Biochemist: Which surface does the binder cover? The target is a tetratricopeptide repeat protein from Oceanospirillaceae, possibly just one domain of it, and the design is a 70-residue minibinder.

Target: MAADNGSTRALSVYGHLLHFRGEDVQNKIQGAIYLQRAADQGDMKAQYQMGRVFEDGFEHYFQPNAEKSYHYYAAAAGQGHQLAIRRLIEANEKGELGIEVNEQEAERWSQALPDLPSAR

Starting binder: SLADEARELEEAIERLRDRVPADSIEWRFLDSAIDFANEIQGIDDLSDEDLDFWYFVLDEVEEAEARENQ

Backbone model:
Amino acid sequence: MAADNGSTRALSVYGHLLHFRGEDVQNKIQGAIYLQRAADQGDMKAQYQMGRVFEDGFEHYFQPNAEKSYHYYAAAAGQGHQLAIRRLIEANEKGELGIEVNEQEAERWSQALPDLPSAR
Amino acid sequence: SLADEARELEEAIERLRDRVPADSIEWRFLDSAIDFANEIQGIDDLSDEDLDFWYFVLDEVEEAEARENQ
Repeated sequence: MAADNGSTRALSVYGHLLHFRGEDVQNKIQGAIYLQRAADQGDMKAQYQMGRVFEDGFEHYFQPNAEKSYHYYAAAAGQGHQLAIRRLIEANEKGELGIEVNEQEAERWSQALPDLPSAR
Repeated sequence: SLADEARELEEAIERLRDRVPADSIEWRFLDSAIDFANEIQGIDDLSDEDLDFWYFVLDEVEEAEARENQ
């Protein structure tokens, strides 16, 4: 993990730390701002978290926004993020996050989940 | 169980922390994640916020361990 502020991964890690473990609400909001920046730079884990932030909103700073939530989840899912993929399956099956039901898209995402080895 | 998984995660995070420079942002993150993993060992149900952080920490540990095993 790089210590300077130029690393997308460092921004994502620090954003998560501040957002979840910050000492007060203002620090937690700043963490989410860092997470959004990392997500916009392509960080898969920050993209998933911004999907969560825009689905629920956060502390009257981030308003709920179904379209942004879907877009961030889709970006993370496109990079293989398993929880994001599962959320897109559900959203497409139920018509959530501002979209209409789309069973074909839900099926496509179901096929994108990684297989895990099974031992007998 | 959740408690057993949290204990294993705490141990894995400690190993990772020992390999990064002190005072680095990664060290600070891992140190806080150790506290988190310890805190949740006594909790039967996690809030959605705690679950989000749990999965982030789990992913970070799994990726780091995967690099080490190559």

Structural biologist: A mostly helical face, where the target's V13, L17 and F20 offer hydrophobic surface among the positively charged R9, R21, K45 and R52. The binder covers it with helices 2 and 3. All structures and affinity changes here are computed predictions, not measurements. Each mutant is compared with the parent sequence, meaning the best design so far.

Biochemist: What happens with E39N and F56R?

Structural biologist: Predicted affinity falls sharply, and the binder has no reliable placement. In the parent, E39 on helix 2 forms a salt bridge with the target's R21, while F56 on helix 3 rests against its V13, H16 and K45. Losing the acid or putting a positive charge near K45 could each be costly.

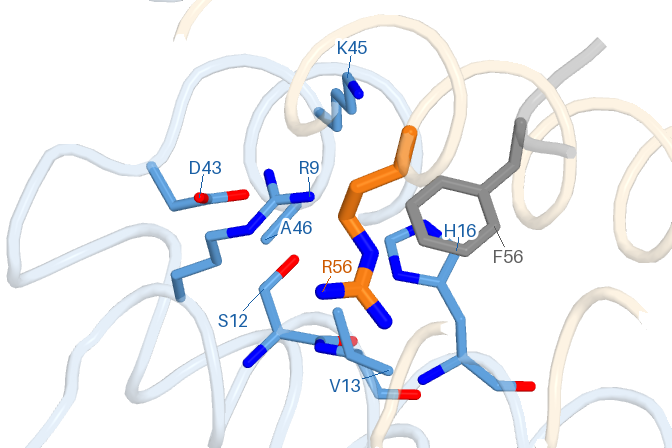
F56R overlaid on the parent pose near the target's V13, H16 and K45, with the old side chain gray, the new one orange and target residues blue. Only one of the repeated predictions is pictured each time, with dashes for its possible hydrogen bonds; a bond that most other predictions lack is treated as absent in the text.

Biochemist: And D59S?

Structural biologist: It is expected to enhance affinity, and becomes the parent sequence. On helix 3, D59 only grazes the target's K45, whereas serine hydrogen-bonds to it. A small, neutral side chain may suit a helix already rich in acids.

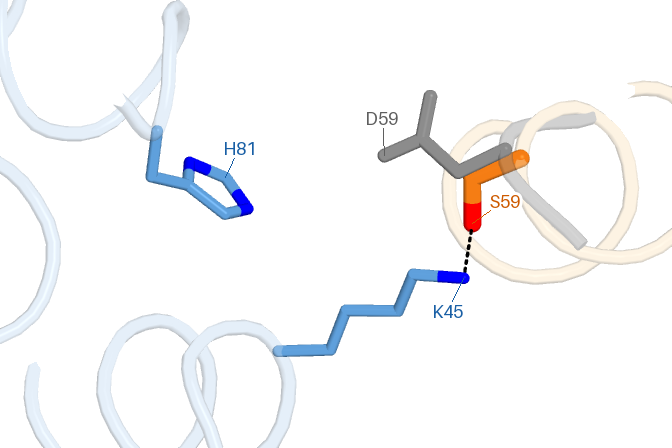
D59S beside the target's K45 and H81.

Biochemist: What about F36E with S59W?

Structural biologist: A large loss of affinity is predicted, with no trustworthy pose. F36 on helix 2 lightly brushes the target's R21, and S59 bonds to its K45. Tryptophan may be too bulky there, or losing F36 may disturb the binder's own packing.

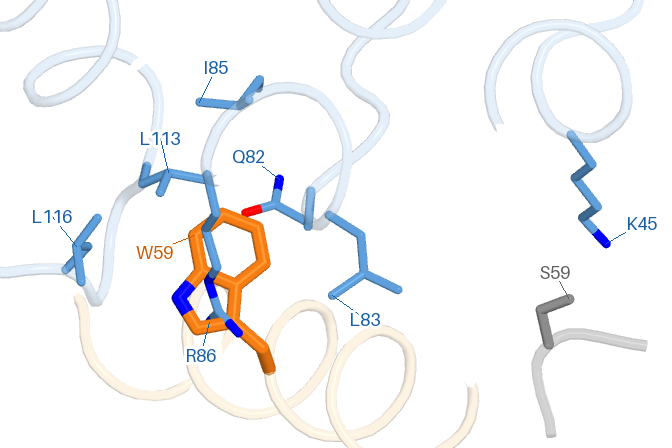
S59W overlaid on the parent pose near the target's K45, L83 and R86.

Biochemist: How do E39Q and E60L fare?

Structural biologist: They are expected to reduce affinity greatly. Q39 keeps a hydrogen bond to the target's R21 but cannot form a salt bridge. On helix 3, E60 pairs with the target's R9 and K45, which leucine hardly reaches. Lost charge pairing is the likely cause, though the shares are unknown.

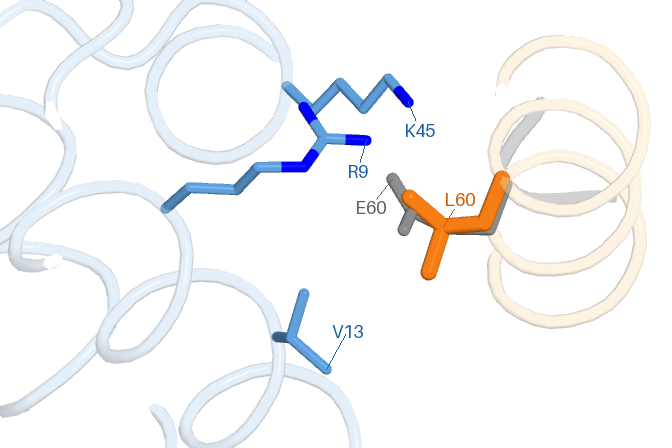
E60L with the target's R9, V13 and K45.

Biochemist: What do D35A and D52E do?

Structural biologist: Predicted affinity drops steeply. A35 gives up a faint contact with the target's R21. On helix 3, E52 retains the contact with the target's F20 and the salt bridge to R52, but its hydrogen bond moves from Q49 to Y48. The binder's F36 and F53 gain packing, while its S32 loses a bond to R21. Glutamate's extra length may upset the fit, but D35A could also contribute.

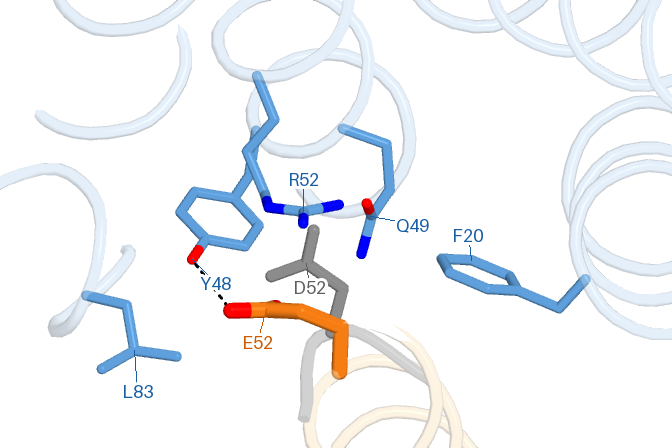
D52E among the target's F20, Y48, Q49 and R52.

Biochemist: And the single substitution E49Q in the binder?

Structural biologist: Predicted affinity is essentially unchanged, so the parent stays. Glutamine sits more snugly against the target's F20 than glutamate does, and this helix 3 position apparently needs no negative charge.

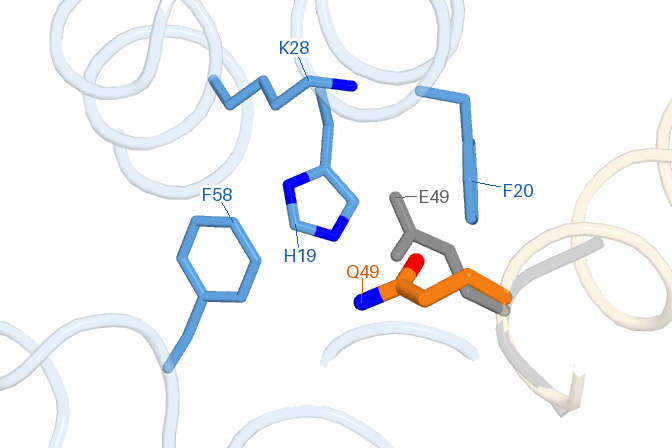
E49Q near the target's H19, F20 and K28.

Biochemist: What about D52M plus S59Q?

Structural biologist: Affinity is predicted to fall a long way. M52 lies against the target's F20, Y48 and R52, but without aspartate's salt bridge or its hydrogen bond to Q49. Q59 touches the target's K45 without bonding, and the binder's S32 again releases R21. Packing seems a poor replacement for these polar links.

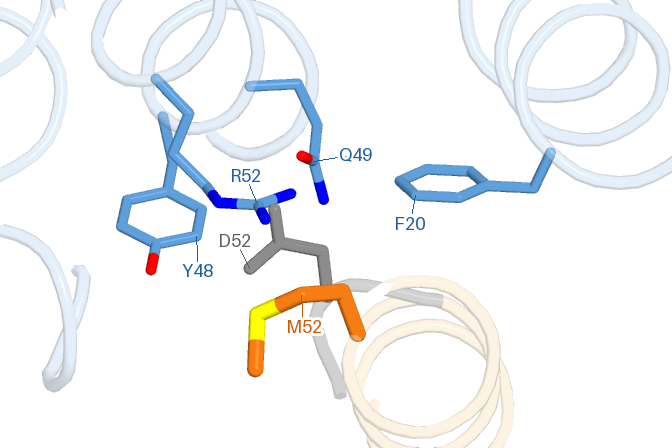
D52M with the target's F20, Y48, Q49 and R52.

Biochemist: How does F29I with E63D come out?

Structural biologist: The pair is expected to reduce affinity substantially. F29 on helix 2 meets the target's V13, and E63 on helix 3 pairs with its K45; neither shorter replacement holds a steady contact. The binder shifts, losing hydrogen bonds from its S32 and D52 and the contact between its F56 and V13. Reach may matter at either position.

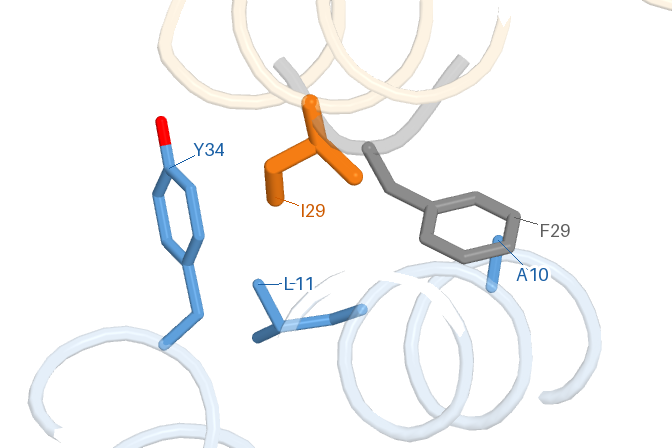
F29I near the target's A10, L11 and Y34, with the parent overlaid on the mutant's pose.

Biochemist: What do R19K, E49Y and F56Y give?

Structural biologist: Predicted affinity rises, and all three enter the parent sequence. Where E49 skims the target's F20, Y49 nestles against H19, F20 and F58, hydrogen-bonding to K28 and the backbone of H19 and F20. Y56 keeps the target's H16 and K45 but leaves V13. Position 19, on helix 1, has no lasting target contact either way. Y49 changes the contacts most, but that does not establish it as the cause.

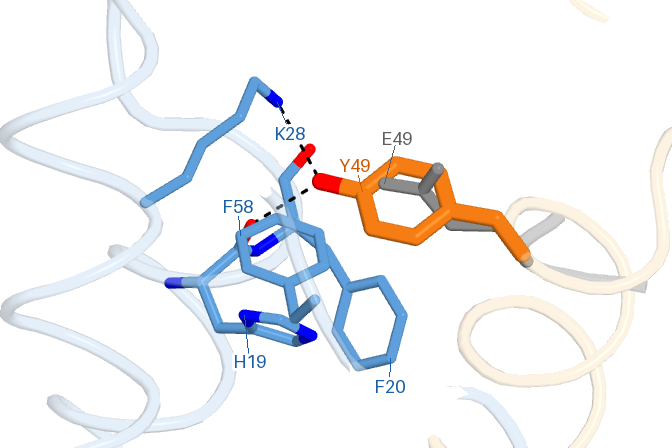
E49Y among the target's H19, F20, K28 and F58.

Biochemist: And E5A with F29L?

Structural biologist: Predicted affinity plunges, and the binder's position becomes uncertain. E5 on helix 1 has no stable target contact, while F29 covers the target's V13 and L17. With the F29I mutant, this suggests that aliphatic side chains cannot replace the ring, although neither substitution appears alone.

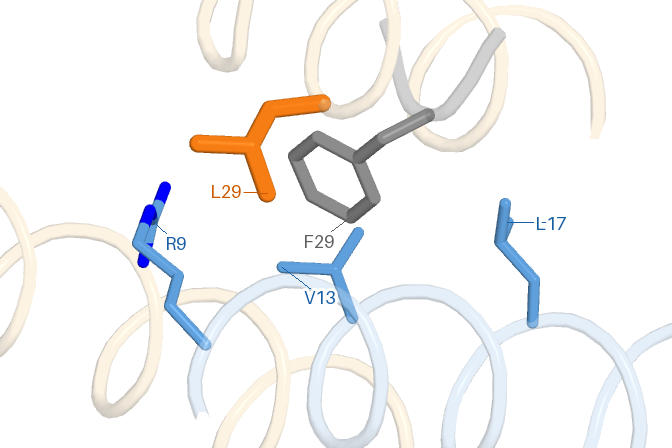
F29L overlaid on the parent pose near the target's R9, V13 and L17.

Biochemist: What does A3R do?

Structural biologist: It leaves predicted affinity about level and is not kept. Neither side chain at this helix 1 position engages the target. Elsewhere, the binder's I25 gains contact with the target's A10, and its S32 loses the bond to R21, so that bond seems dispensable.

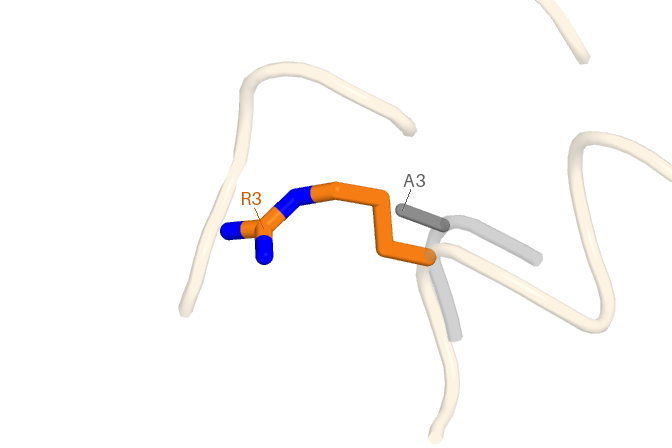
A3R, with no target residue close enough to draw.

Biochemist: How about E26F and F53Y?

Structural biologist: They are expected to enhance affinity, and both are carried forward. On helix 2, F26 just reaches the target's R9 and V13, where glutamate has no steady contact. On helix 3, Y53 keeps phenylalanine's place against the target's F20 and R21. The binder's E60 now also leans on K45, while S59 loses its hydrogen bond there. These small changes don't clearly explain the gain.

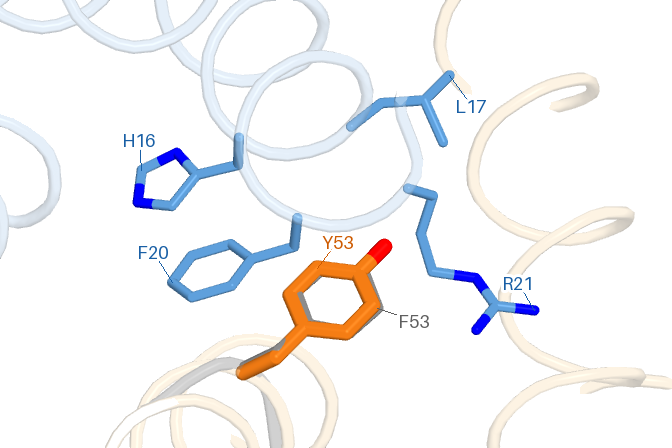
F53Y beside the target's H16, L17, F20 and R21.

Biochemist: What happens with Y49M?

Structural biologist: Predicted affinity holds steady, and the parent is retained. Methionine still touches the target's H19, F20 and F58 without tyrosine's hydrogen bonds, so those appear unnecessary. The binder's D48 also comes near the target's like-charged D56.

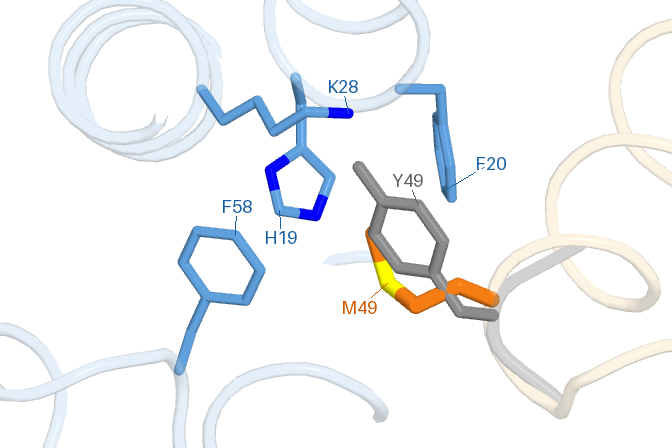
Y49M with the target's H19, F20, K28 and F58.

Biochemist: And Y55F together with Y56A?

Structural biologist: A major fall in affinity is predicted, and no dependable pose emerges. Y55 on helix 3 contacts the target's L83, and Y56 its H16 and K45. Phenylalanine removes only a hydroxyl, whereas alanine removes a whole ring, making Y56A the likelier cause.

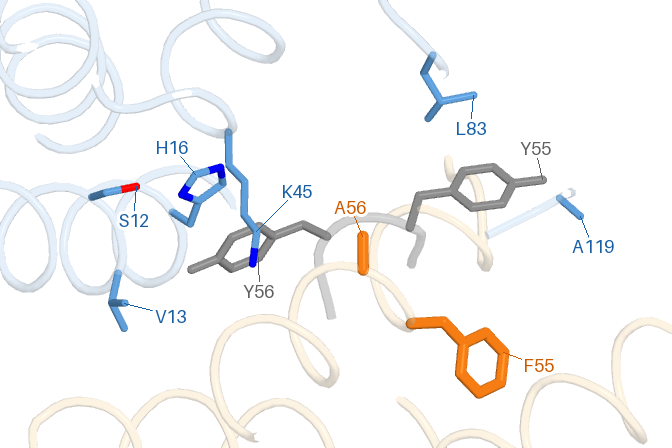
Y55F and Y56A overlaid on the parent pose near the target's H16, K45 and L83.

Biochemist: What about Y49K?

Structural biologist: No real change in affinity is expected, so tyrosine stays. Lysine's long chain lies along the target's H19, F20 and F58, and it hydrogen-bonds to H19. Even a positive charge is tolerated here, as is the accompanying loss of the bond from the binder's D52 to the target's Q49.

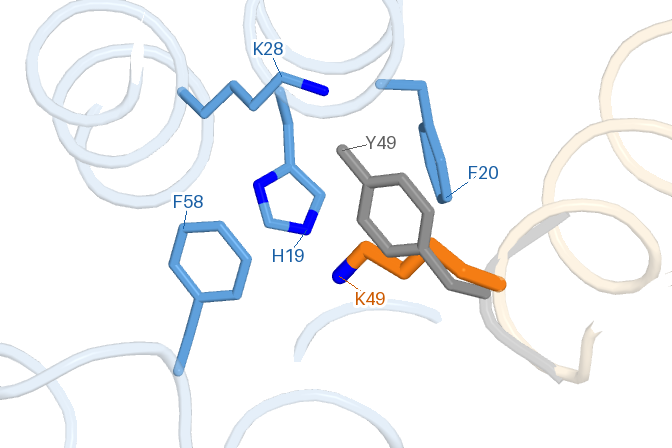
Y49K near the target's H19, F20, K28 and F58.

Biochemist: How do F29W, Y56Q and S59N fare?

Structural biologist: Predicted affinity falls heavily, with no credible pose. In the parent, F29 meets the target's V13, Y56 its H16 and K45, and S59 only skirts K45. Tryptophan may crowd the first site and glutamine underfill the second, but the effects cannot be separated.

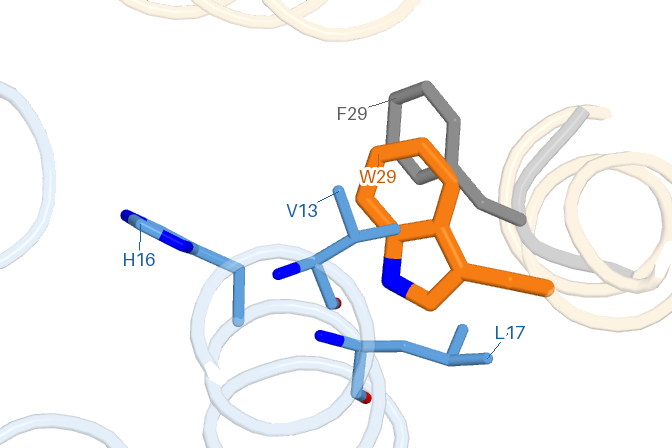
F29W overlaid on the parent pose near the target's V13, H16 and L17.

Biochemist: And F26Y with Y49E?

Structural biologist: Predicted affinity stays much the same, and neither is adopted. Y26 settles against the target's V13. E49 trades tyrosine's broad contacts for F20 and a salt bridge to the target's K28. The binder's Y53 gains H16, while its D52 loses the bond to Q49. Unless F26Y is compensating, the earlier gain may owe little to Y49.

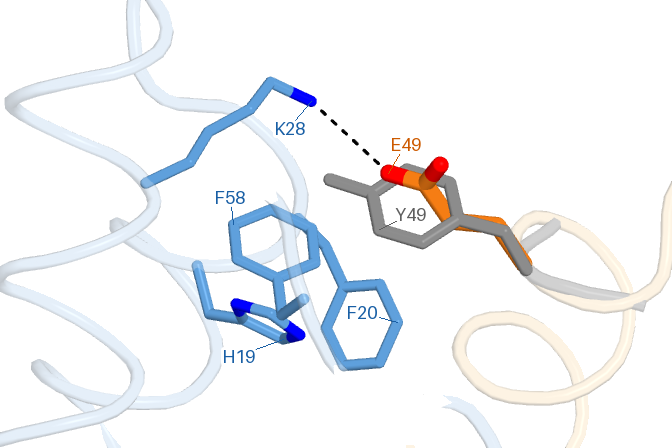
Y49E with the target's H19, F20, K28 and F58.

Biochemist: What does Y56D do?

Structural biologist: It is expected to reduce affinity drastically, leaving no well-defined pose. The ring against the target's H16 and K45 is gone, and a negative charge does not compensate, despite the nearby lysine. This lone substitution supports a need for aromatic bulk, consistent with the arginine, alanine and glutamine mutants.

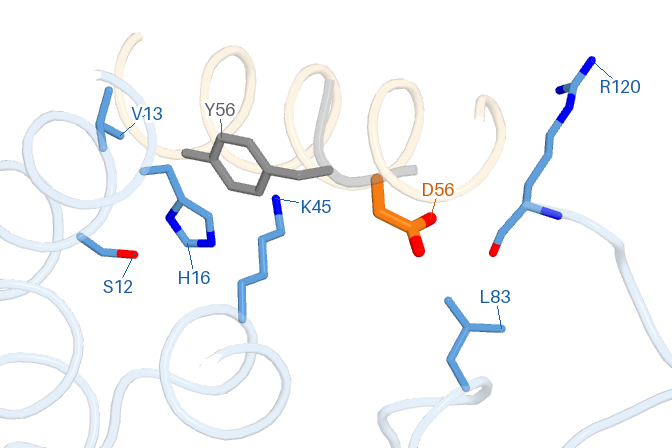
Y56D overlaid on the parent pose near the target's V13, H16 and K45.

Biochemist: What about F26W, F36A and D52W?

Structural biologist: Predicted affinity declines severely, and the binder cannot be placed reliably. In the parent, F26 grazes the target's R9 and V13, F36 rests on R21, and D52 contacts F20 and bonds to Q49 and R52. Lost packing, a lost salt bridge or excess bulk could each contribute.

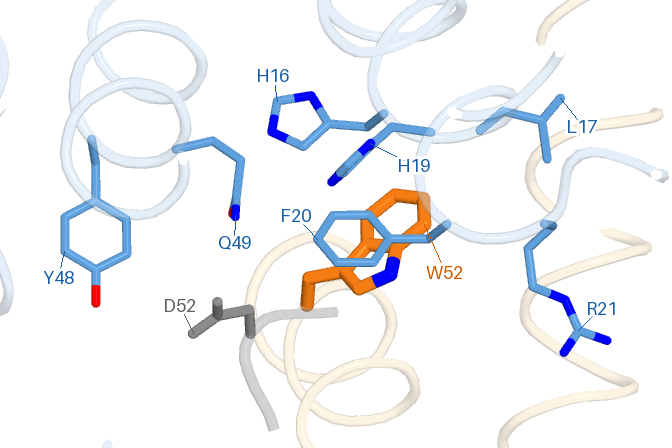
D52W overlaid on the parent pose near the target's F20, Y48 and Q49.

Biochemist: Which design is best overall?

Structural biologist: The one carrying R19K, E26F, E49Y, F53Y, F56Y and D59S. Its predicted affinity is far higher than the starting binder's, and its interface is modelled with confidence.

Final binder: SLADEARELEEAIERLRDKVPADSIFWRFLDSAIDFANEIQGIDDLSDYDLDYWYYVLSEVEEAEARENQ

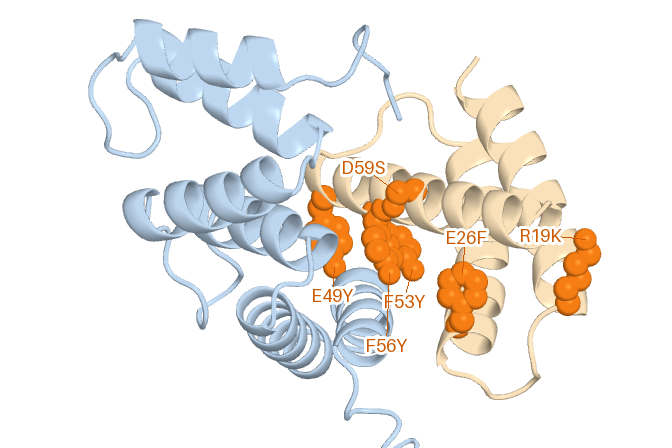
The final complex, with the target pale blue, the binder pale orange and side chains that differ from the start as orange spheres.

Biochemist: So what does this target want from a binder?

Structural biologist: The predictions favor aromatic packing bordered by acids. The clearest case is phenylalanine or tyrosine at binder position 56, against the target's H16 and K45. The binder's I25 and F29 cover V13, its F36 and Y53 meet R21, with Y53 also on F20, and its Y55 touches L83.

Among the acids, they favor the binder's E39 facing the target's R21, D52 facing R52, E60 facing R9 and K45, and E63 facing K45. Serine is preferred to aspartate at binder position 59, position 26 accepts phenylalanine or tyrosine, and position 49 tolerates aromatic, aliphatic or charged side chains.

The predictions argue against losing the ring at 56. Because the evidence comes from combined substitutions, they argue more tentatively against replacing F29 or F36, enlarging S59, or neutralizing or resizing those acids.